Target, the type IV secretion system putative lipoprotein VirB7: MKKILMLTLFVAALSGCSSMQNTSGSDVVSLTGNLQKMGITTYQYGTHTINSGGRPYALKSSSLNLDTYLDKQVSLKGTKVSGYPVEGGPELIEVSEVIVK

Starting antibody Fv: VH: EVQLLESGGGVVQPGGSLRLSCAASGFTISNYNMNWVRQAPGRGLEWVSAIRAIDGSIYYADSVKGRFTISRDNSKNTLYLQMNSLRAEDTAVYYCAKDGYDSGKPFDEEEMAYWGQGTLVTVSS VL: DIVMTQSPLSLPVTPGEPASISCRSSQSVYQFFGYTLLDWYLQKPGQSPQLLIYLVSNRFSGVPDRFSGSGSGTDFTLKISRVEAEDVGVYYCMQINKDSITFGQGTRLEIK

Backbone model:
């Protein structure tokens, strides 16, 4: 209840390099693969897919038109969307950057 | 209870047009993938068109592209198939079908879980 | 486009005996996140089609356990362990890929 807890939080914030690293590192992803549209098969989240490192990912983007990269080998960056995967499904990535290879 | 009722079939000359309707009850049509499938008399099933729930994407069989248009009216809870430039080979019973989507799953596993009774379209000179 | 070929096209069966229907595709059936998008439908005489099996081997709600599906790649099978009179009708396999859906030509199951 004392103001000492706020000073402790301030000291923890000065140690925050490790907490910033933990938070940033866990949500940001870089993926490489062929960017594809989901098609008729109704995925209940995402608009596109990529298989990267042998794992499938669901993709969406509020900032990019992913159709412009359809069927191209790409390197992309984005962040994991909270609340995914739904059981049995892929991670969902909010894509912020795409580079065609 | 999921129910699908097709209507709008009839006899039309080649080159003519018809609009089929599929009235849905027991569910909100815009939340589910919807398909049209046809069956010529004495023949097998042929997929015609789909509309995807999540983004409204539309797909057609090559045999109907440019002639048929799938659409839905969410205020009437109804799926449509506008058929133009009709040909004799379009003669069939037309079914609408709803997916079996379960909100606990990552995708629709059951693309055509529920079917209507069909409506007959005859294209004849 | 992918072609789905069923055999046999006509299948007369004595009640109580097993039945087996083959479905073969001209290329590997599309896999979506490890799921093979291959279904089986039954159309009983005078009725609309009904879903039997989805994703190769899963029975739809209300489908008896005498129906089973199996296969992978290009070769799929529907089996009925003990045919009953209500099983009469035409059986269709169906594949879904990214931009099209294709049915097999159908197998007519009849009681002999």
């Amino acid at each position: 209840m004392k103001k000492i807890l706020m000073l402790t939080l301030f000291v923890a914030a000065l140690s925050g390099c490790s907490s910033m690293q933990n938070t940033s590192g866990s949500d940001v992803v870089s993926l490489t693969g062929n960017l594809q549209k989901m098609g008729i098969t109704t995925y209940q989240y995402g608009t596109h897919t990529i298989n990267s490192g042998g794992r499938p990912y669901a993709l969406k983007s509020s900032s990019l038109n992913l159709d412009t990269y359809l069927d191209k080998q790409v390197s992309l960056k984005g962040t994991k969307v909270s609340g995914y995967p739904v059981e049995g499904g892929p991670e969902l990535i909010e894509v912020s950057e795409v580079i065609v290879k | 209870e999921v129910q699908l009722l097709e209507s709008g079939g009839g006899v039309v000359q080649p080159g003519g047009s018809l609009r089929l309707s599929c009235a849905a009850s027991g569910f909100t049509i815009s939340n589910y993938n919807m398909n049209w499938v046809r069956q010529a008399p004495g023949r097998g099933l042929e997929w015609v068109s789909a509309i995807r729930a999540i983004d409204g994407s539309i797909y057609y069989a090559d045999s109907v592209k440019g002639r048929f248009t799938i659409s839905r009216d969410n205020s009437k809870n109804t799926l449509y198939l506008q058929m133009n430039s009709l040909r004799a080979e379009d003669t069939a019973v037309y079914y609408c079908a709803k997916d079996g989507y379960d909100s606990g799953k990552p995708f629709d596993e059951e693309e055509m879980a529920y079917w209507g009774q069909g409506t007959l379209v005859t294209v004849s000179s | 486009d992918i072609v789905m070929t069923q055999s046999p096209l006509s299948l007369p069966v004595t009640p109580g005996e097993p039945a087996s229907i083959s479905c073969r595709s001209s290329q590997s059936v599309y896999q979506f996140f490890g799921y093979t998008l291959l279904d089986w439908y039954l159309q009983k005489p005078g009725q609309s089609p009904q879903l039997l099996i989805y994703l190769v081997s899963n029975r739809f709600s209300g489908v008896p356990d005498r129906f089973s599906g199996s296969g992978s790649g290009t070769d799929f099978t529907l089996k009925i362990s003990r045919v009953e009179a209500e099983d009469v009708g035409v059986y269709y396999c169906m594949q879904i890929n990214k931009d099209s859906i294709t049915f097999g030509q159908g197998t007519r199951l009849e009681i002999k």

Residues are numbered sequentially along each chain. Antibody residues carry the prefix VH or VL, and all others belong to the target. The site centred on the loop from Met38 to Gly46, flanked by strand residues, including Lys37, Thr47 and Pro56, and by a second loop from Val86 to Pro90. All structures, and every judgement of whether a mutation raised, lowered or preserved binding, were computed rather than measured.

## Candidate 1

VH Ile54 to Val and VL Tyr30 to Ser left computed binding about the same. In CDR-H2, valine rested against Gln44, which isoleucine had only grazed, while VL position 30 had no lasting contact in either form. The starting Fv remained the working design.

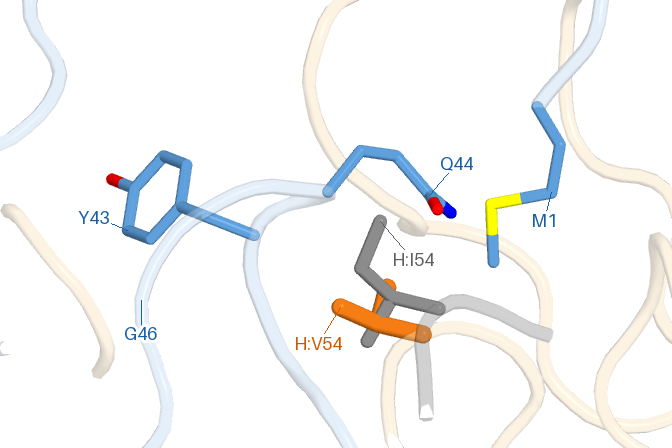
VH Ile54 to Val near Tyr43, Gln44 and Gly46, with the old side chain gray, the new one orange and target residues blue. In every panel, a dashed line is a polar contact in that particular model; the text follows the consensus of the predictions, so the two can differ.

## Candidate 2

With VH Ser57 to Ala, VH Tyr59 to Pro, VH Phe107 to Met and VL Phe32 to Tyr, predicted affinity was lower. The complex could not be modelled reliably. Previously, VH Tyr59 had covered Gly39 and Ile40, and both phenylalanines had met Tyr43. Disturbed aromatic packing or proline's backbone constraint may have contributed.

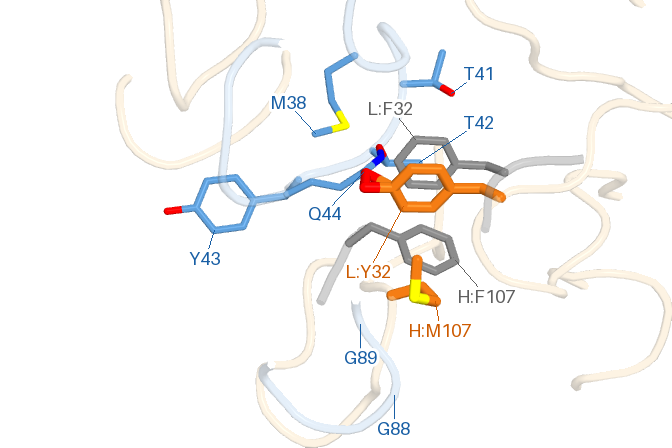
VH Phe107 to Met and VL Phe32 to Tyr around Thr41, Thr42 and Tyr43.

## Candidate 3

With VH Lys105 to Arg and VL Gln31 to Glu, predicted affinity was higher. The lysine had brushed Val86, but neither new side chain held a steady contact. Although VH Ile54 now lay against Gln44, the contacts offered no clear explanation. Both mutations entered the working design.

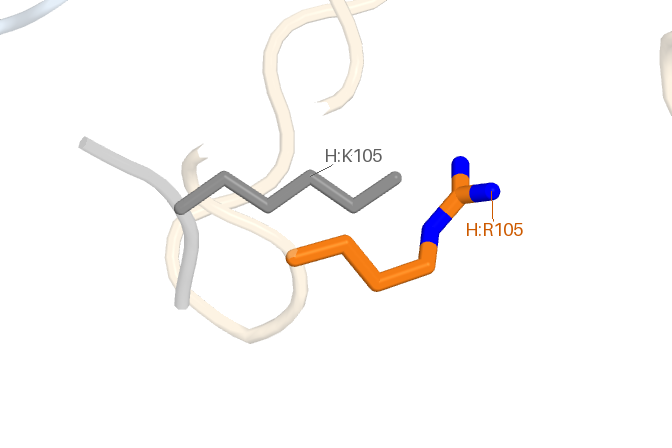
VH Lys105 to Arg, with the old binder overlaid on the new pose and no target residue near enough to draw.

## Candidate 4

VL Ile96 to Thr made the Fv less likely to bind, by the model. This CDR-L3 isoleucine had sat against Ile40, and the variant had no dependable placement. A smaller, polar side chain may have weakened that hydrophobic contact in this background.

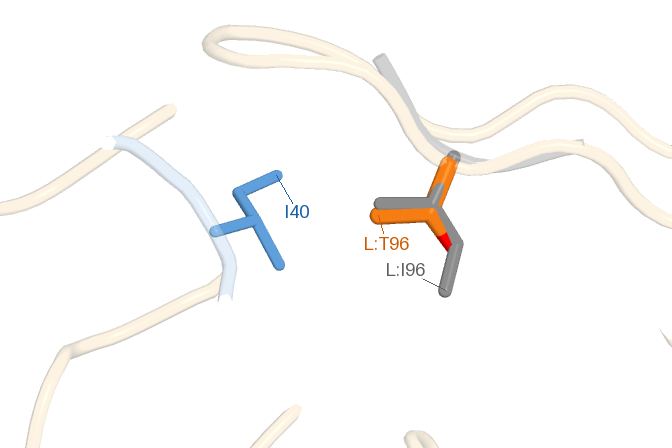
VL Ile96 to Thr beside Ile40, with the variant overlaid on the earlier pose.

## Candidate 5

After VL Ile96 to Phe, computed binding went down. Again no reliable pose emerged, so the ring's fit against Ile40 was unknown. Hydrophobic character alone was apparently insufficient in this working design.

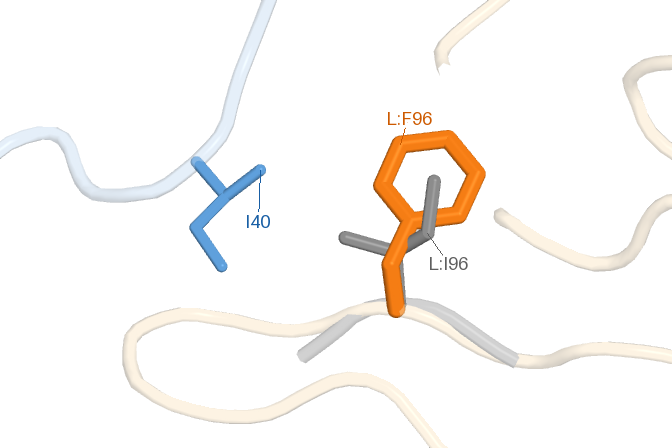
VL Ile96 to Phe beside Ile40, with the variant overlaid on the earlier pose.

## Candidate 6

VH Ser57 to Thr with VH Pro106 to Gly gave lower predicted affinity. Threonine engaged Lys37 more fully, and VH Tyr59 gained a hydrogen bond to the Met38 backbone. In CDR-H3, glycine formed a main-chain hydrogen bond with Gln44 but lacked proline's contact with Val86. Lost packing or added flexibility may have outweighed the gains, though neither mutation was isolated.

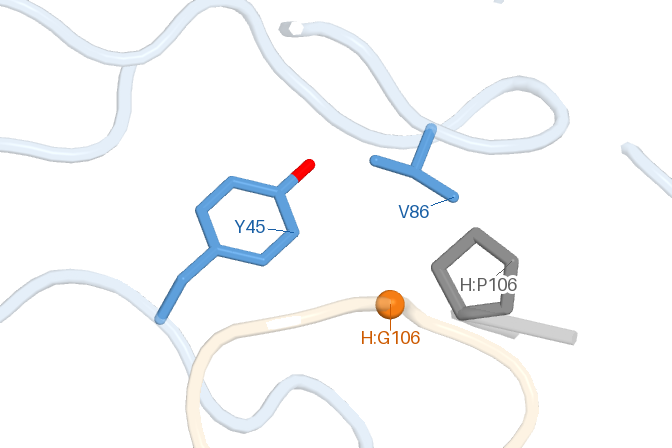
VH Pro106 to Gly near Tyr45 and Val86, with the old binder overlaid on the new pose.

## Candidate 7

On combining VL Phe33 to Pro with VL Ser100 to Gly, computed binding went down sharply. No trustworthy complex was obtained. The CDR-L1 phenylalanine had spanned Met38, Pro56 and Pro90, whereas the serine had scarcely reached Ile40, making replacement of the ring the likelier cause.

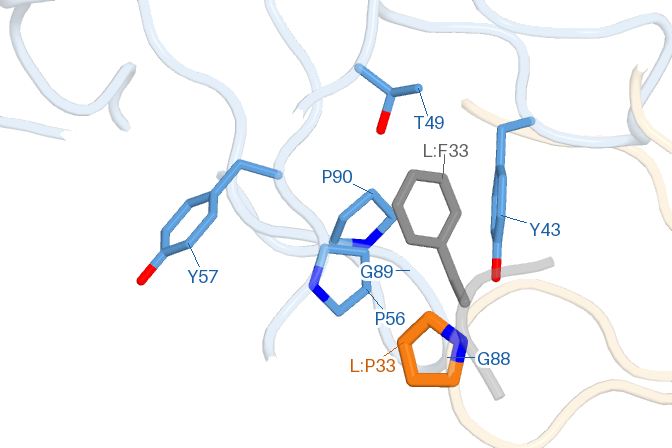
VL Phe33 to Pro among Tyr43, Pro56 and Pro90.

## Candidate 8

VH Glu111 to Ile and VL Tyr35 to Arg made the Fv more likely to bind, by the model. The tyrosine had only skimmed Gly88, whereas arginine lay against Tyr43 and hydrogen-bonded to it. The glutamate's contact with Ile40 disappeared, possibly relieving an unfavorable pairing of charge with a nonpolar surface. Gln44 lost its contact with VH Tyr101 but gained hydrogen bonds from the backbones of VH Asp102 and VH Arg105. Either mutation could have been responsible, and both were carried forward.

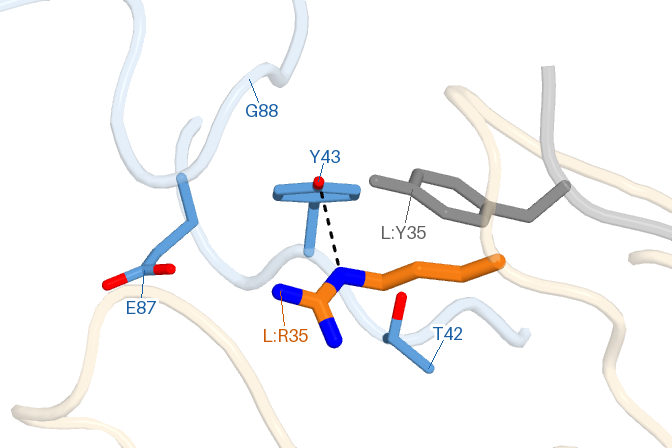
VL Tyr35 to Arg near Thr42, Tyr43, Glu87 and Gly88.

## Candidate 9

Pairing VH Pro106 to Gly with VL Ile96 to Thr left predicted affinity essentially unchanged. Glycine gave up Val86 but kept the main-chain bond to Gln44, and threonine still met Ile40. Both mutations had appeared in poorer candidates, suggesting that the current interface was more tolerant. Neither was kept.

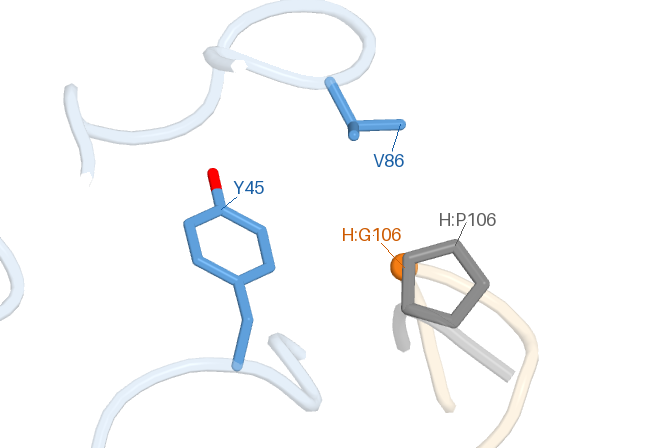
VH Pro106 to Gly near Tyr45 and Val86.

## Candidate 10

With VH Arg52 to Tyr, VH Arg105 to Glu, VH Pro106 to Asp and VL Lys98 to Glu, predicted affinity was much lower. The Fv could not be placed with confidence. VH Arg52 had hydrogen-bonded to the Gly39 and Tyr43 backbones, the CDR-H3 pair to Gln44, and VL Lys98 to Gln36 and Ile40. Removing hydrogen-bond donors while adding acids near the loop bearing Glu87 plausibly disrupted this network.

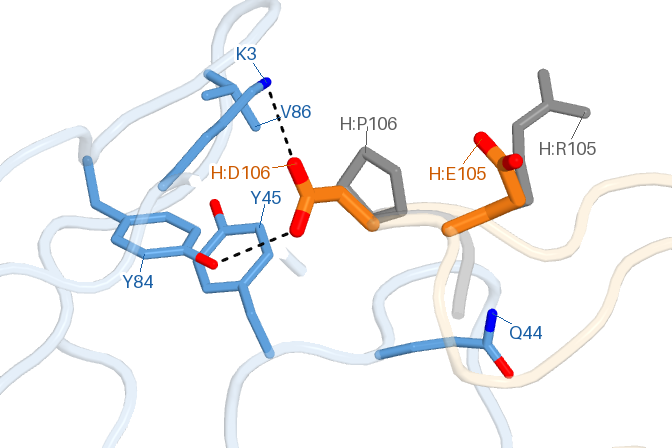
VH Pro106 to Asp and VH Arg105 to Glu near Gln44, Tyr45 and Val86.

## Candidate 11

Following VH Tyr59 to Ala and VH Pro106 to Tyr, computed binding went down. The new tyrosine preserved proline's contacts and added Tyr45. Alanine still reached Ile40 but lost the packing and hydrogen bond at Gly39, and VL Ile96 came away from Ile40. This pointed tentatively to the truncation of VH Tyr59.

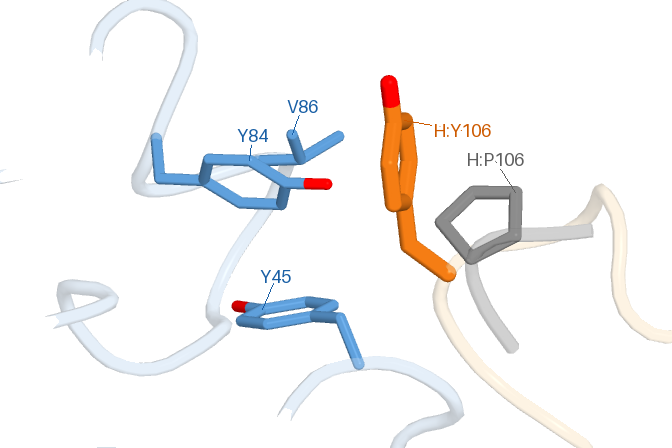
VH Pro106 to Tyr beside Tyr45, Tyr84 and Val86.

## Candidate 12

VH Ser57 to Tyr left the Fv about as likely to bind, by the model. The ring leaned on Lys37, and VH Tyr59 gained a hydrogen bond to the Met38 backbone. The extra contact brought no evident benefit, and serine stayed.

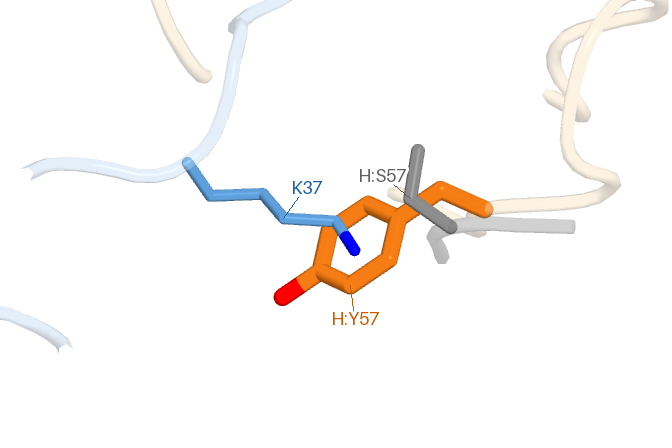
VH Ser57 to Tyr beside Lys37.

## Candidate 13

When VL Ile96 to Phe was retried in the current working design, computed binding held steady. The ring kept the Ile40 contact and extended to Thr41 and Thr42. It was not adopted, but the contrast with candidate 5 showed that its effect depended on the surrounding sequence.

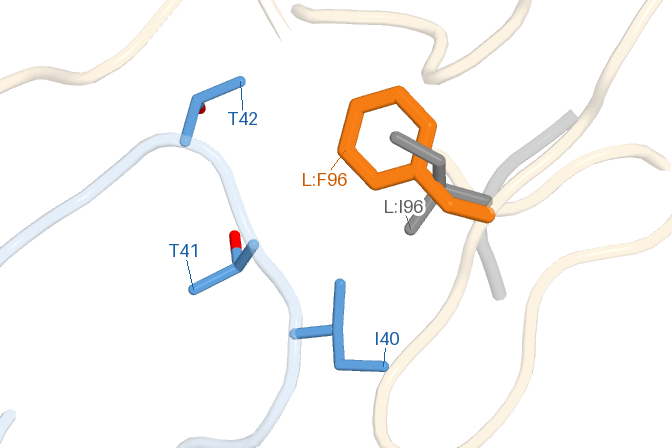
VL Ile96 to Phe beside Ile40, Thr41 and Thr42.

## Candidate 14

With VH Ser57 to Asp, VH Ser103 to Val, VH Gly104 to Thr and VH Phe107 to Val, computed binding went up. Aspartate formed a salt bridge with Lys37, a charge pairing that threonine and tyrosine could not offer. VH Val107 kept the ring's contacts with Tyr43 and Glu87 and added Thr42, while VH Val103 and VH Thr104 made little or no contact. VL Arg35 gained a hydrogen bond to the Glu87 backbone, although VH Glu109 now lay near that residue's like charge. The salt bridge was a plausible but unisolated cause, and all four mutations were retained.

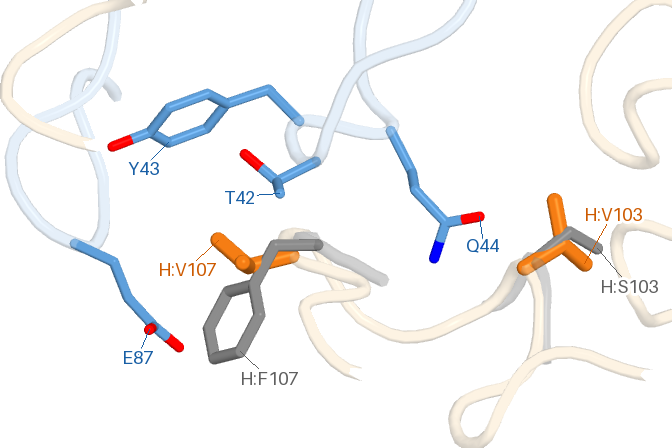
VH Phe107 to Val and VH Ser103 to Val near Thr42, Tyr43, Gln44 and Glu87.

## Candidate 15

VH Asp55 to Ser made little difference to predicted affinity. A marginal contact with Thr47 vanished, and VH Arg52 traded its Met38 and Gly39 interactions for a hydrogen bond to the Thr41 backbone. The working design was unchanged.

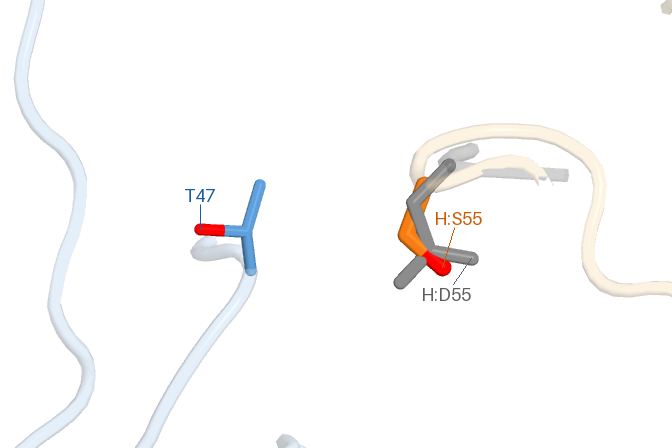
VH Asp55 to Ser near Thr47.

## Candidate 16

VL Phe33 to Val and VL Arg35 to Phe left the Fv less likely to bind, by the model. Valine no longer reached Pro56 or Gly88, and VL Phe32 lost Pro56 and Pro90. The new phenylalanine still met Tyr43 but could not reproduce arginine's hydrogen bonds or its salt bridge with Glu87. Both the nonpolar and polar losses may have mattered.

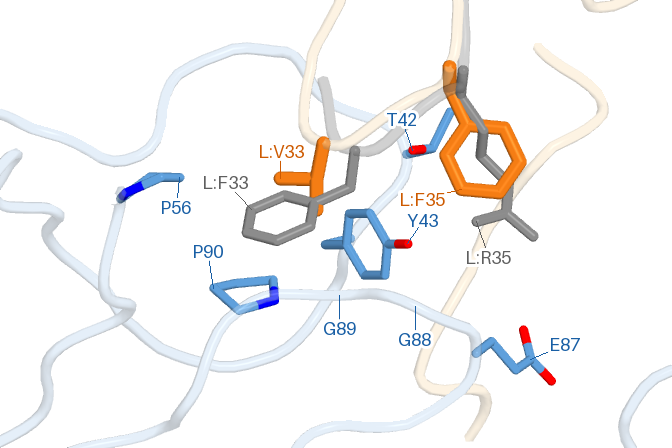
VL Phe33 to Val and VL Arg35 to Phe near Tyr43, Pro56, Glu87 and Pro90, with the old binder overlaid on the new pose.

## Candidate 17

VH Asp55 to Asn gave higher predicted affinity and was carried forward. Asparagine only brushed Lys37 and Thr47, so the effect was probably indirect. VH Arg52 shifted its packing from Met38 to Ile40 and bonded to the Thr41 backbone without releasing Gly39, while VH Asn33 gained a hydrogen bond to Gln44. Since serine had not helped, charge removal alone seemed an insufficient explanation.

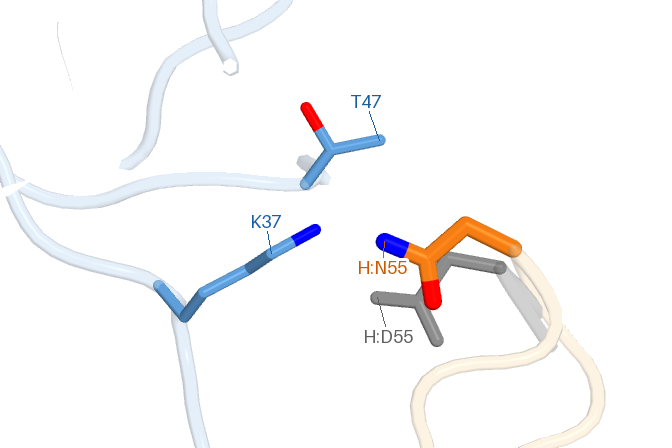
VH Asp55 to Asn near Lys37 and Thr47.

## Candidate 18

After VH Val103 to Ile, VH Val107 to Phe, VL Arg35 to Tyr and VL Asp99 to Asn, computed binding went down. Among the mutated sites, only VL position 35 changed its contacts: tyrosine touched Tyr43 and hydrogen-bonded to Glu87, but lost the salt bridge, the Thr42 contact and the hydrogen bond to Tyr43. These losses may have outweighed new contacts made by VH Arg52 and VH Asn55.

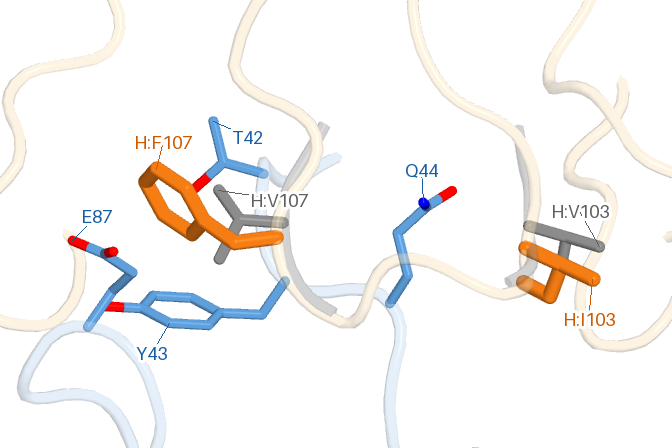
VH Val107 to Phe and VH Val103 to Ile near Thr42, Tyr43, Gln44 and Glu87.

## Final design and site preferences

The best design overall was candidate 17: VH: EVQLLESGGGVVQPGGSLRLSCAASGFTISNYNMNWVRQAPGRGLEWVSAIRAINGDIYYADSVKGRFTISRDNSKNTLYLQMNSLRAEDTAVYYCAKDGYDVTRPVDEEIMAYWGQGTLVTVSS VL: DIVMTQSPLSLPVTPGEPASISCRSSQSVYEFFGRTLLDWYLQKPGQSPQLLIYLVSNRFSGVPDRFSGSGSGTDFTLKISRVEAEDVGVYYCMQINKDSITFGQGTRLEIK

It combined the mutations of candidates 3, 8, 14 and 17. Its predicted affinity was much higher than that of the starting Fv, and its interface was modelled with moderate confidence.

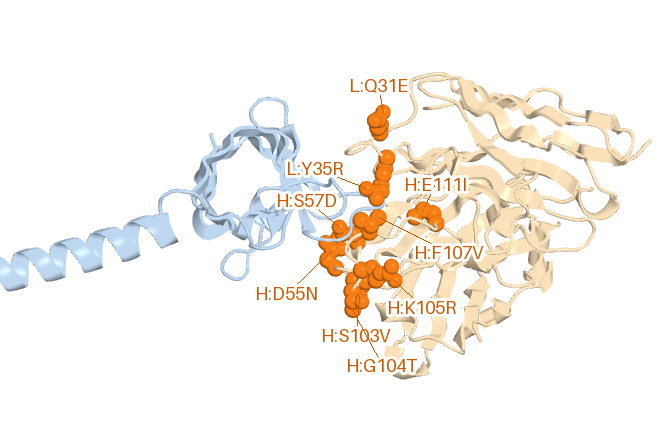
The final complex, with the target pale blue, the binder pale orange and side chains that differ from the start as orange spheres.

The predictions favored a binder that surrounded Ile40 with hydrophobic side chains, here VH Trp47, VH Tyr59, VL Ile96 and VL Ile101, and hydrogen-bonded along the same target loop. VH Arg52 did so through its side chain, while VL Lys98, VH Asp108 and VH Pro106 paired backbone to backbone with Ile40, Thr42 and Gln44.

They also favored aromatic rings at VL positions 32 and 33 over Tyr43, Pro56 and Pro90, and complementary charges, with VL Arg35 facing Glu87 and VH Asp57 facing Lys37, although these preferences were inferred from combined mutations. Asparagine at VH position 55 was the only gain isolated by a single mutation, and isoleucine was the safest choice at VL position 96.

The predictions argued against shrinking VL Phe33 or VH Tyr59, replacing VL Arg35 with an aromatic residue, or removing VH Arg52 while making the CDR3 loops more acidic. Added bulk that merely enlarged the contact, as at VH position 57 and VL position 96, did not raise computed binding.